# Designing a nanobody against ribonuclease VapC

The target was ribonuclease VapC from Bacteroidales.

Target sequence: MRNKYLLDTNICIELLHGRYHISDKIEEIGIERCVLSEITIAELYYGAYNANLQKHFREINTLERLFEIVPVFNALSLFGKNKAILRRQGLLIDNFDLLIGSTAVAHNCVLVTDNVKHLSRIPDIEIENWISR

Starting nanobody, numbered sequentially along the chain: QVQLVESGGGLVQAGGSLRLSCAASGRTSSIEFMAWFRQAPGKEREFVAAVFDDIFKIYADSVKGRFTISRDNAKNTVFLQMNSLKPEDTAVYYCAAARNKTRISEPSQYDYWGQGTQVTVSS

In silico complex, binder last:
């Protein structure tokens, strides 16, 4: 069984900017082992409409054709559970981050993110940070 | 069936530049990646660069910072801008196209190949 890597929105942005050797890491691992969340696609569309530059829409189309897009629907129960847990602990995180992280857990993916502090609060999450500073 | 035709090769002094072009024709809708490989005399064909659309790009370590791959909006033509050329870059340069997205640096992943164009870098 091969582990899959769910790339968060910031990792996708840095990939598009050609930063941190992310494209080399993807080639090393295999493109077919990298996936995106529907929530990341939503966030990228918000950014594209906010900037109103045609290149951003082309970039989103490219990412959608390059990577498998995994659904959020089967992570919604887990999202609700995780949010209730974190609320009781006083450790709430942004809802989109929680949806992306819960999607990673539900799909048995390693979440790739540079926001380790906040996303590590999610129960059962596995994280890698591909950004070295 | 896809046909690839390279152009732009030639003789250049070390430190110089060349721009290679590769035009794809035929059933190009099946193409995922386009790439450049090169083969020097007595050596195996080696990966130079690959591109998906004009956005996702991979380069061999030996050419990073010196070579730039690009692809036009129609995805039927790929280019290789070669700057700061060295005698070690002397080779026949081949355009290739692949229908899948697995190991893009491996020649065996490419279904279609051009005839090649000679690049010679003199000292």
């Amino acid at each position: 069984m091969r582990n899959k890597y769910l790339l968060d929105t910031n990792i996708c942005i840095e990939l598009l900017h050609g930063r941190y050797h992310i494209s080399d890491k993807i080639e090393e691992i295999g493109i077919e082992r990298c996936v995106l969340s529907e929530i990341t696609i939503a966030e990228l569309y918000y950014g594209a409409y906010n900037a109103n530059l045609q290149k951003h829409f082309r970039e989103i189309n490219t990412l959608e054709r390059l990577f498998e897009i995994v659904p959020v629907f089967n992570a919604l129960s887990l999202f609700g559970k995780n949010k209730a847990i974190l609320r009781r602990q006083g450790l709430l995180i942004d809802n989109f981050d929680l949806l992306i992280g819960s999607t990673a857990v539900a799909h048995n993916c390693v979440l790739v993110t540079d926001n380790v502090k906040h996303l590590s609060r999610i129960p059962d999450i596995e994280i890698e940070n591909w950004i070295s500073r | 069936q896809v046909q690839l035709v390279e152009s732009g090769g030639g003789l250049v002094q070390a430190g110089g530049s060349l721009r290679l072009s590769c035009a794809a024709s035929g059933r190009t809708s099946s193409i995922e990646f386009m790439a450049w490989f090169r083969q020097a005399p007595g050596k195996e064909r080696e990966f130079v660069a690959a591109v998906f659309d004009d956005i996702f790009k991979i380069y061999a370590d030996s050419v990073k910072g010196r070579f730039t791959i690009s692809r036009d909006n129609a995805k039927n033509t790929v280019f290789l801008q070669m700057n700061s050329l060295k005698p070690e870059d002397t080779a026949v340069y081949y355009c290739a196209a692949a229908r899948n997205k697995t190991r893009i640096s491996e020649p065996s992943q490419y279904d279609y190949w051009g005839q090649g164009t000679q690049v010679t870098v003199s000292s």

All structures and effects described here were predicted rather than measured, and may not reflect real binding.

Step 1. The predicted outcome of changing binder Phe52 to Ile and Ile55 to Met was a large loss of binding. Both sat in CDR2, the second binding loop, where Phe52 had rested against target Thr62, Arg65 and Leu66, and Ile55 against target Glu59 and Thr62. The variant could not be placed reliably on the target, so there were no new contacts to explain the loss. The starting design remained the incumbent, the best so far.

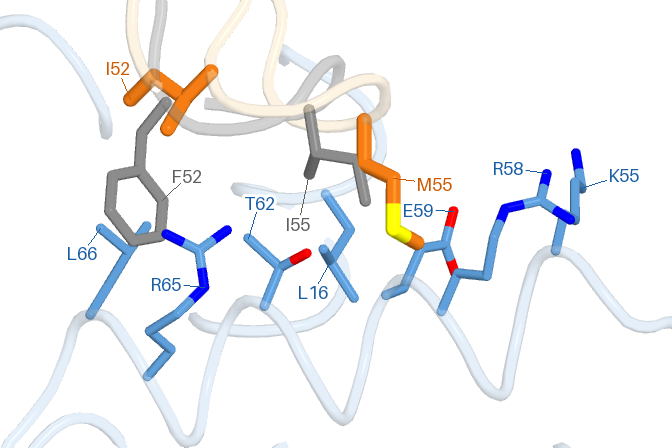
Binder Phe52 to Ile and Ile55 to Met near target Glu59, Thr62, Arg65 and Leu66, with old side chains gray, new ones orange and target residues blue. Only one of the repeated predictions is pictured each time, with dashes for its possible hydrogen bonds; the description keeps to bonds found in a majority of the models.

Step 2. Changing binder Phe52 to Gln and Arg103 to Tyr presumably made the nanobody far inferior to the incumbent at binding. Arg103, in CDR3, had hydrogen-bonded to the backbone of target Glu28. No dependable complex emerged. Losing that bond or bringing a polar amide beside target Leu66 may have hurt, but the two could not be told apart. Neither substitution was kept.

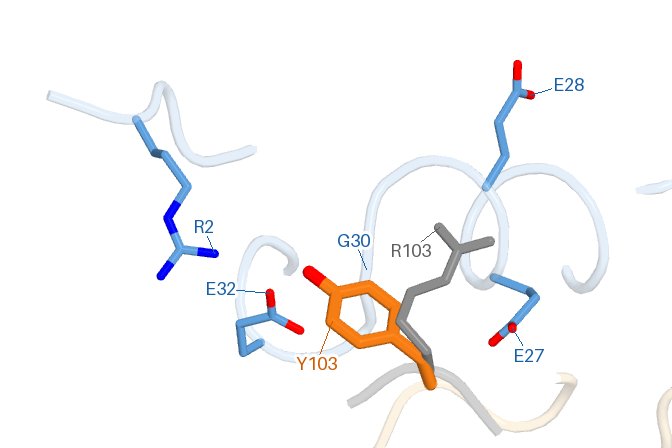
Binder Arg103 to Tyr, overlaid on the earlier design's pose, near target Glu27, Glu28 and Glu32.

Step 3. As a result of changing binder Ile55 to Val and Thr102 to Ser, predicted affinity was gained. Valine, one carbon smaller, kept the packing against target Glu59 and Thr62. In CDR3, Thr102 had grazed target Glu27 and Glu32, while serine grazed only Glu32. Such similar contacts did not explain the gain. This variant became the incumbent.

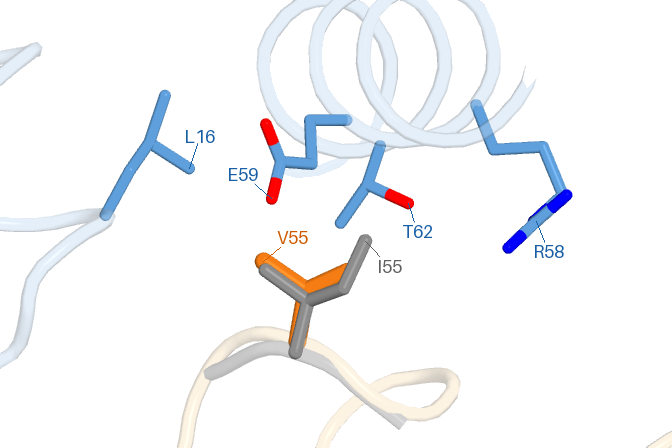
Binder Ile55 to Val near target Leu16, Arg58, Glu59 and Thr62.

Step 4. Changing binder Phe33 to Glu and Ile104 to Pro was expected to weaken binding greatly. Phe33, in CDR1, had lain against target Ile31 and Leu66, and Ile104, in CDR3, against target Glu27. The variant's position was uncertain. Burying a carboxylate against hydrophobic side chains is costly, and proline restricts a loop's shape, so either could have been responsible. The incumbent stayed.

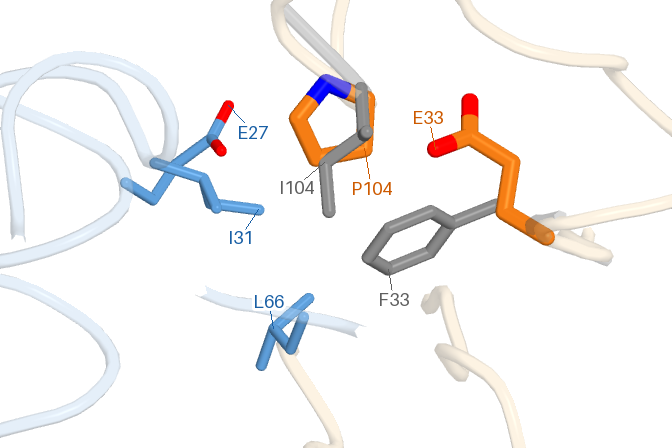
Binder Phe33 to Glu and Ile104 to Pro, overlaid on the earlier design's pose, near target Glu27, Ile31 and Leu66.

Step 5. With binder Phe52 to Tyr and Asp53 to Gly, modelled affinity fell. Tyrosine preserved the ring's packing. Asp53, however, had packed against and hydrogen-bonded to target Thr62 and formed a salt bridge with target Arg65, whereas glycine only brushed Thr62. That loss probably outweighed new contacts elsewhere, including binder Val55 against target Leu16. Both substitutions were dropped.

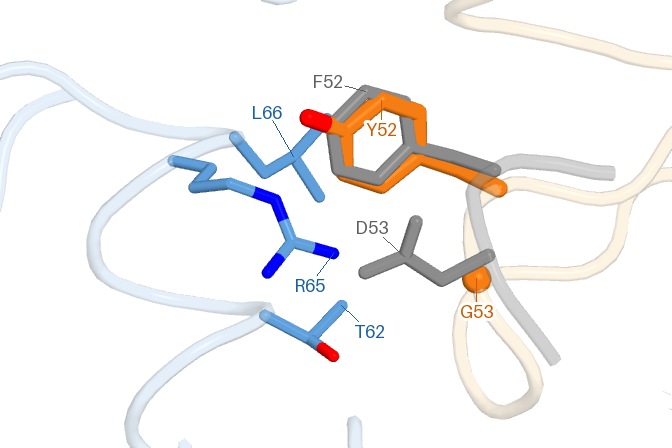
Binder Phe52 to Tyr and Asp53 to Gly near target Thr62, Arg65 and Leu66.

Step 6. The computed outcome of changing binder Phe56 to Leu and Ile58 to Pro, both in CDR2, was a loss of binding. Phe56 had covered a largely hydrophobic patch of target Leu15, Ser23, Ile26, Ile31 and Leu66, and leucine no longer reached Leu15. Proline retained isoleucine's contacts with target Ser23 and Glu27. Neighboring backbone hydrogen bonds appeared, but binder Phe33 lost target Leu66 and binder Val55 lost target Glu59, suggesting poorer packing overall. The incumbent held.

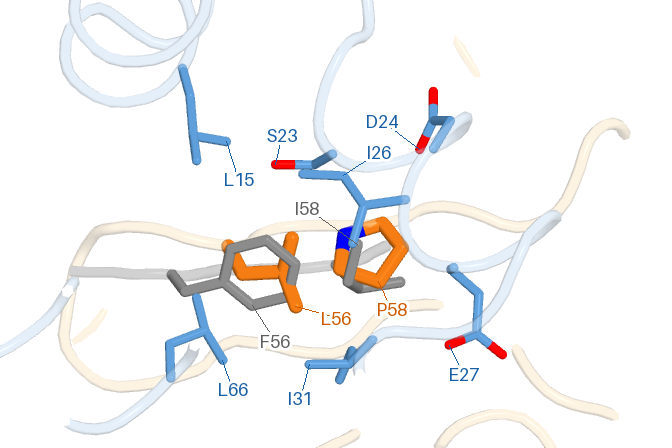
Binder Phe56 to Leu and Ile58 to Pro near target Leu15, Ser23, Ile26, Glu27 and Leu66.

Step 7. Changing binder Phe52 to Leu and Ile58 to Lys made the nanobody far inferior to the incumbent in predicted binding. Lysine might have seemed a good partner for target Glu27, which Ile58 had touched, and leucine kept position 52 hydrophobic beside target Leu66. Yet no trustworthy binding arrangement was found, leaving the cause unresolved. The pair was discarded.

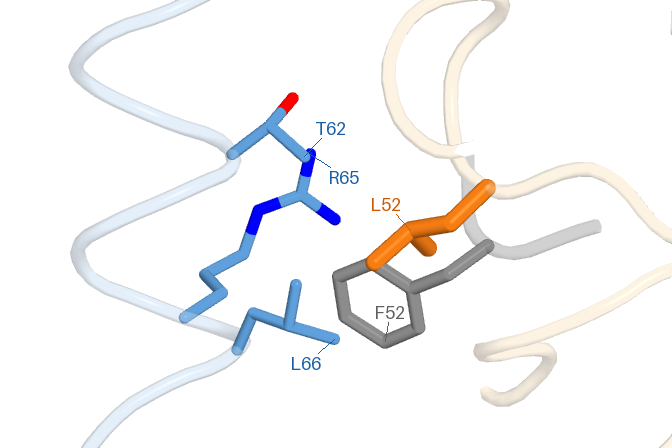
Binder Phe52 to Leu near target Thr62, Arg65 and Leu66.

Step 8. As a result of changing binder Phe52 to Tyr and Ile104 to Val, predicted affinity was essentially neither gained nor lost. Tyrosine still lay against target Thr62 and Leu66, but hydrogen-bonded to target Arg65 instead of packing against it. Position 104 likewise traded packing for a backbone hydrogen bond to target Glu27, and binder Ile58 lost its packing with target Ser23. These exchanges may have balanced out, which also pointed to Gly53 as the likelier problem in step 5. The incumbent was retained.

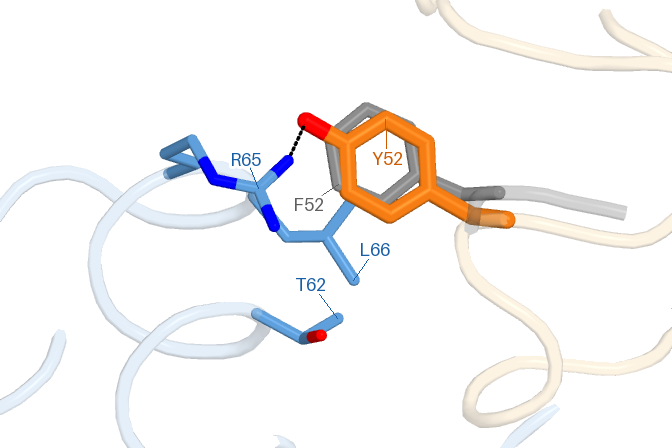
Binder Phe52 to Tyr near target Thr62, Arg65 and Leu66.

Step 9. Changing binder Asp53 to Pro and Lys101 to His was expected to weaken binding severely. Both original residues had held target Arg65, Asp53 through its salt bridge and Lys101, in CDR3, through a hydrogen bond to the target backbone. The variant had no reliable placement. Proline lacks the charge and histidine lacks lysine's reach, so that grip may have failed. Neither was carried forward.

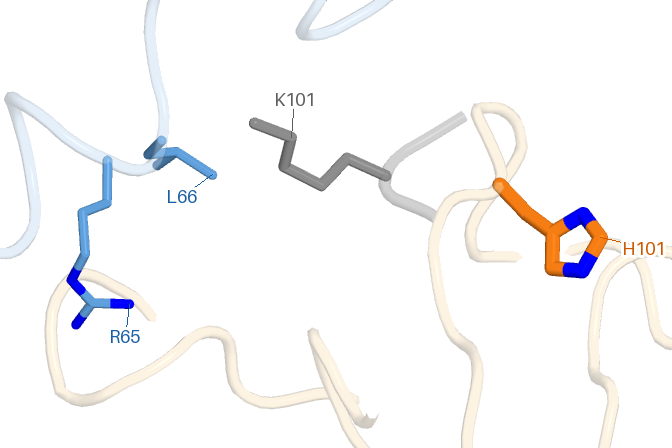
Binder Lys101 to His, overlaid on the earlier design's pose, near target Arg65 and Leu66.

Step 10. With binder Phe52 to Arg and Phe56 to Pro, computed affinity fell sharply. Both rings had leaned on target Leu66, and no credible complex was obtained for the variant. Arginine could have repelled target Arg65, while proline could hardly have covered the patch around target Leu15 and Ile26. The incumbent was unchanged.

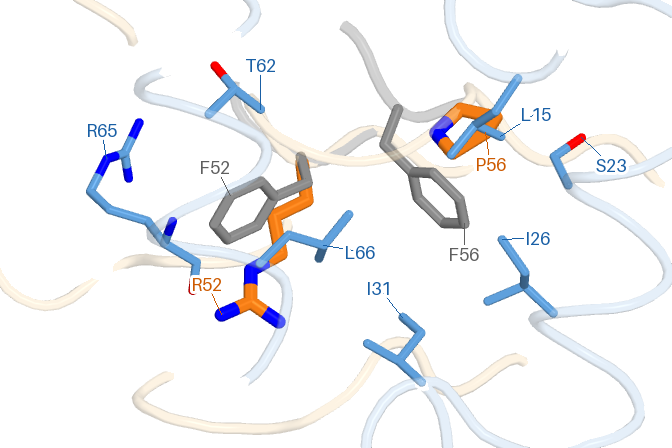
Binder Phe52 to Arg and Phe56 to Pro, overlaid on the earlier design's pose, near target Leu15, Ile26, Arg65 and Leu66.

Step 11. The predicted outcome of changing binder Ile58 to Arg and Lys101 to Asp was a large loss of binding. The new contacts could not be established. Aspartate cannot donate the hydrogen bond that Lys101 had made to the backbone of target Arg65, and arginine may have fitted poorly where Ile58 had met target Ser23 and Glu27. Both were set aside.

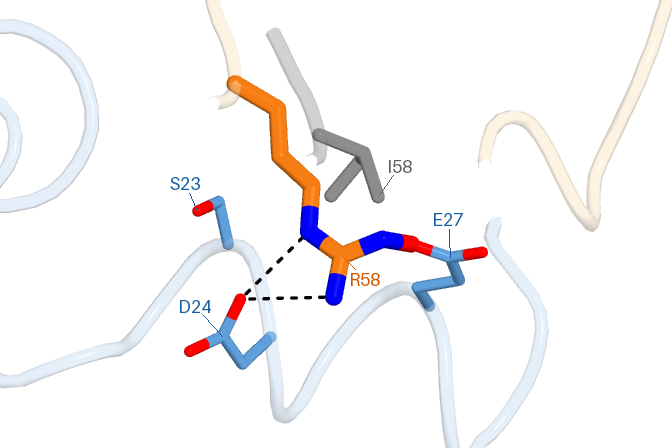
Binder Ile58 to Arg near target Ser23, Asp24 and Glu27.

Step 12. Changing binder Phe56 to Tyr and Ile58 to Leu made the nanobody superior to the incumbent in modelled binding. Tyrosine kept a ring against target Leu15, Ser23, Ile26 and Leu66, though not Ile31. Leucine added target Asp24 to the contacts with Ser23 and Glu27. The backbone of binder Lys57 now hydrogen-bonded to target Ser23, and binder Arg103 to the backbone of target Glu27 and Glu28, although binder Ile104 lost its packing. CDR2 may have seated better, and the pair entered the incumbent together.

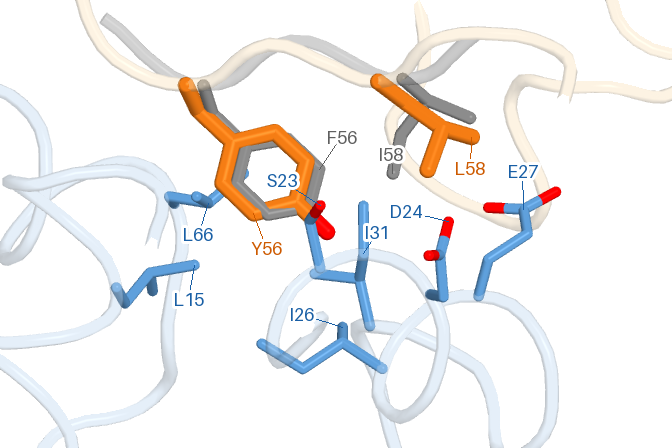
Binder Phe56 to Tyr and Ile58 to Leu near target Leu15, Ser23, Asp24, Glu27 and Leu66.

Step 13. As a result of changing binder Val55 to Thr and Leu58 to Gln, much predicted affinity was lost. Threonine kept valine's contact with target Thr62 but not Glu59. Glutamine hydrogen-bonded to target Ser23 and Asp24, yet gave up packing against Asp24 and Glu27, and the backbone bond from binder Lys57 disappeared. Polar groups must shed water to bind, so the new bonds plausibly failed to repay the lost packing. The incumbent stood.

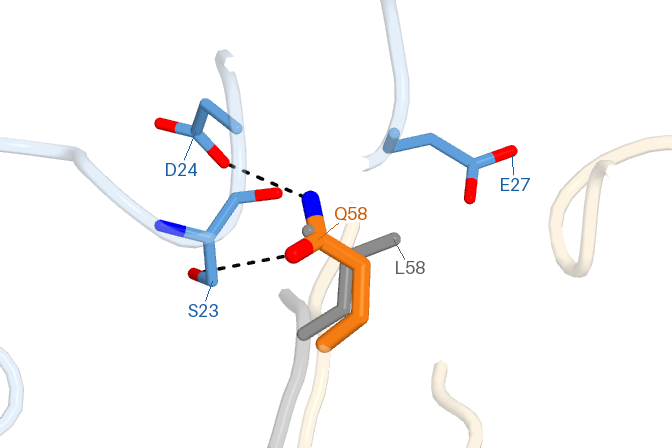
Binder Leu58 to Gln near target Ser23, Asp24 and Glu27.

Step 14. Changing binder Tyr56 to Phe and Arg103 to Gly was expected to weaken binding. Phenylalanine touched the same target residues as tyrosine. Arg103, though, had hydrogen-bonded to the backbone of target Glu27, Glu28 and Ile29, while glycine scarcely reached Glu27, making it the likelier cause. Packing of binder Leu58 against target Asp24, and of binder Ser105 against target Glu27, also lapsed. Neither substitution was adopted.

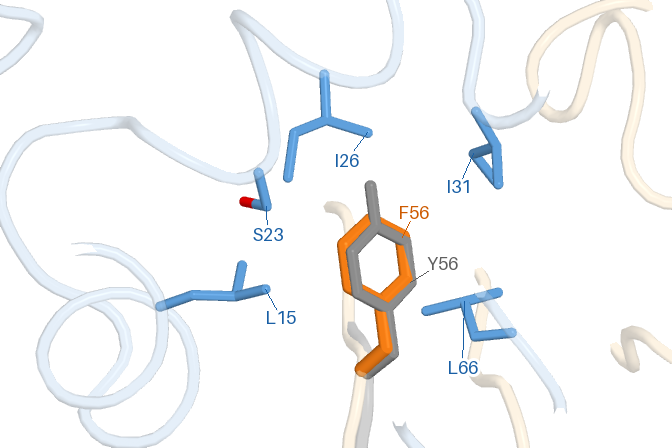
Binder Tyr56 to Phe near target Leu15, Ser23, Ile26, Ile31 and Leu66.

Step 15. With binder Phe52 to Ala and Ala98 to Thr, predicted affinity rose. Alanine only skimmed target Thr62 and Leu66, and position 98, in CDR3, made no consistent target contact before or after. However, binder Glu32 now packed against target Arg65 and Leu66, and binder Tyr56 reached target Phe67, while binder Phe33 left target Ile31 and binder Arg103 lost bonds to the target backbone. Removing the ring may have let its neighbors settle closer, though Thr98 could have acted indirectly. This variant became the incumbent.

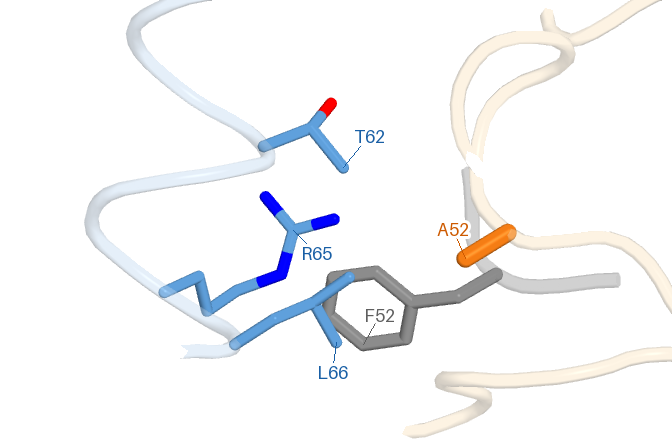
Binder Phe52 to Ala near target Thr62, Arg65 and Leu66.

Step 16. The modelled outcome of changing binder Leu58 to Ile and Tyr59 to Phe was a large loss of binding. Isoleucine only grazed target Ser23, Asp24 and Glu27, where leucine had packed, and binder Tyr56 also lost target Ser23. Position 59, in CDR2, had marginal contact with target Asp24 either way. Isoleucine had packed here in earlier designs, so its branching perhaps suited this adjusted interface less well, although the lost hydroxyl at 59 could also have mattered. The incumbent remained.

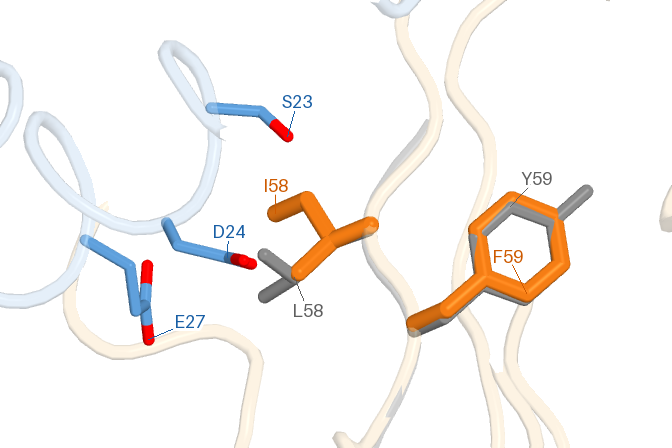
Binder Leu58 to Ile and Tyr59 to Phe near target Ser23, Asp24 and Glu27.

The best design overall came from step 15 and carried Phe52 to Ala, Ile55 to Val, Phe56 to Tyr, Ile58 to Leu, Ala98 to Thr and Thr102 to Ser. It was predicted to bind far better than the starting nanobody, with a confidently modelled interface.

Final sequence: QVQLVESGGGLVQAGGSLRLSCAASGRTSSIEFMAWFRQAPGKEREFVAAVADDVYKLYADSVKGRFTISRDNAKNTVFLQMNSLKPEDTAVYYCAATRNKSRISEPSQYDYWGQGTQVTVSS

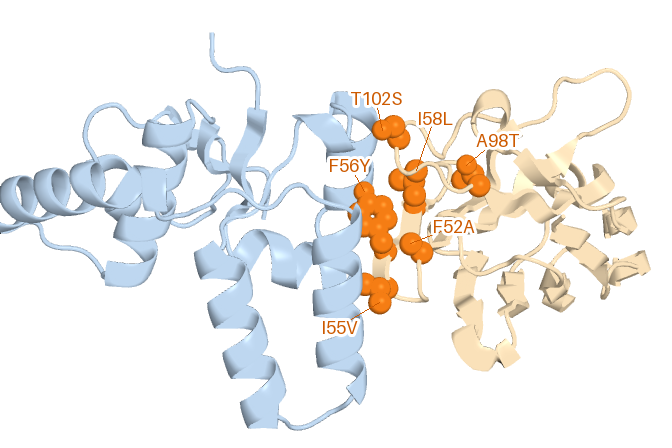
The final complex, with the target pale blue, the binder pale orange and side chains that differ from the start as orange spheres.

Because substitutions came in pairs, what this target wanted at any single position remained an inference. The predictions favored an interface centered on binder CDR2: an aromatic ring at 56 over target Leu15, Leu66 and Phe67, leucine at 58 against target Ser23, Asp24 and Glu27, and a compact hydrophobic valine at 55 against target Glu59 and Thr62. Binder Phe33 added hydrophobic cover for target Leu66. Binder position 52 did not need a ring, since the best design had alanine there, although pairs that introduced Ile, Leu, Gln or Arg fared badly.

Around this core, the predictions favored well-placed polar groups. Binder Asp53 and Glu32 formed salt bridges with target Arg65, whose backbone accepted a hydrogen bond from binder Lys101. Binder Lys64 paired with target Asp24, binder Ser102 bonded to target Glu32, and binder Ser105 and the Ile104 backbone bonded to target Glu27. The predictions disfavored variants with a charge at binder position 33 or 58, polar replacements at 55 and 58, or a nonaromatic residue at 56. They also disfavored those that put proline into the contacting loops or removed binder Asp53, Lys101 or Arg103.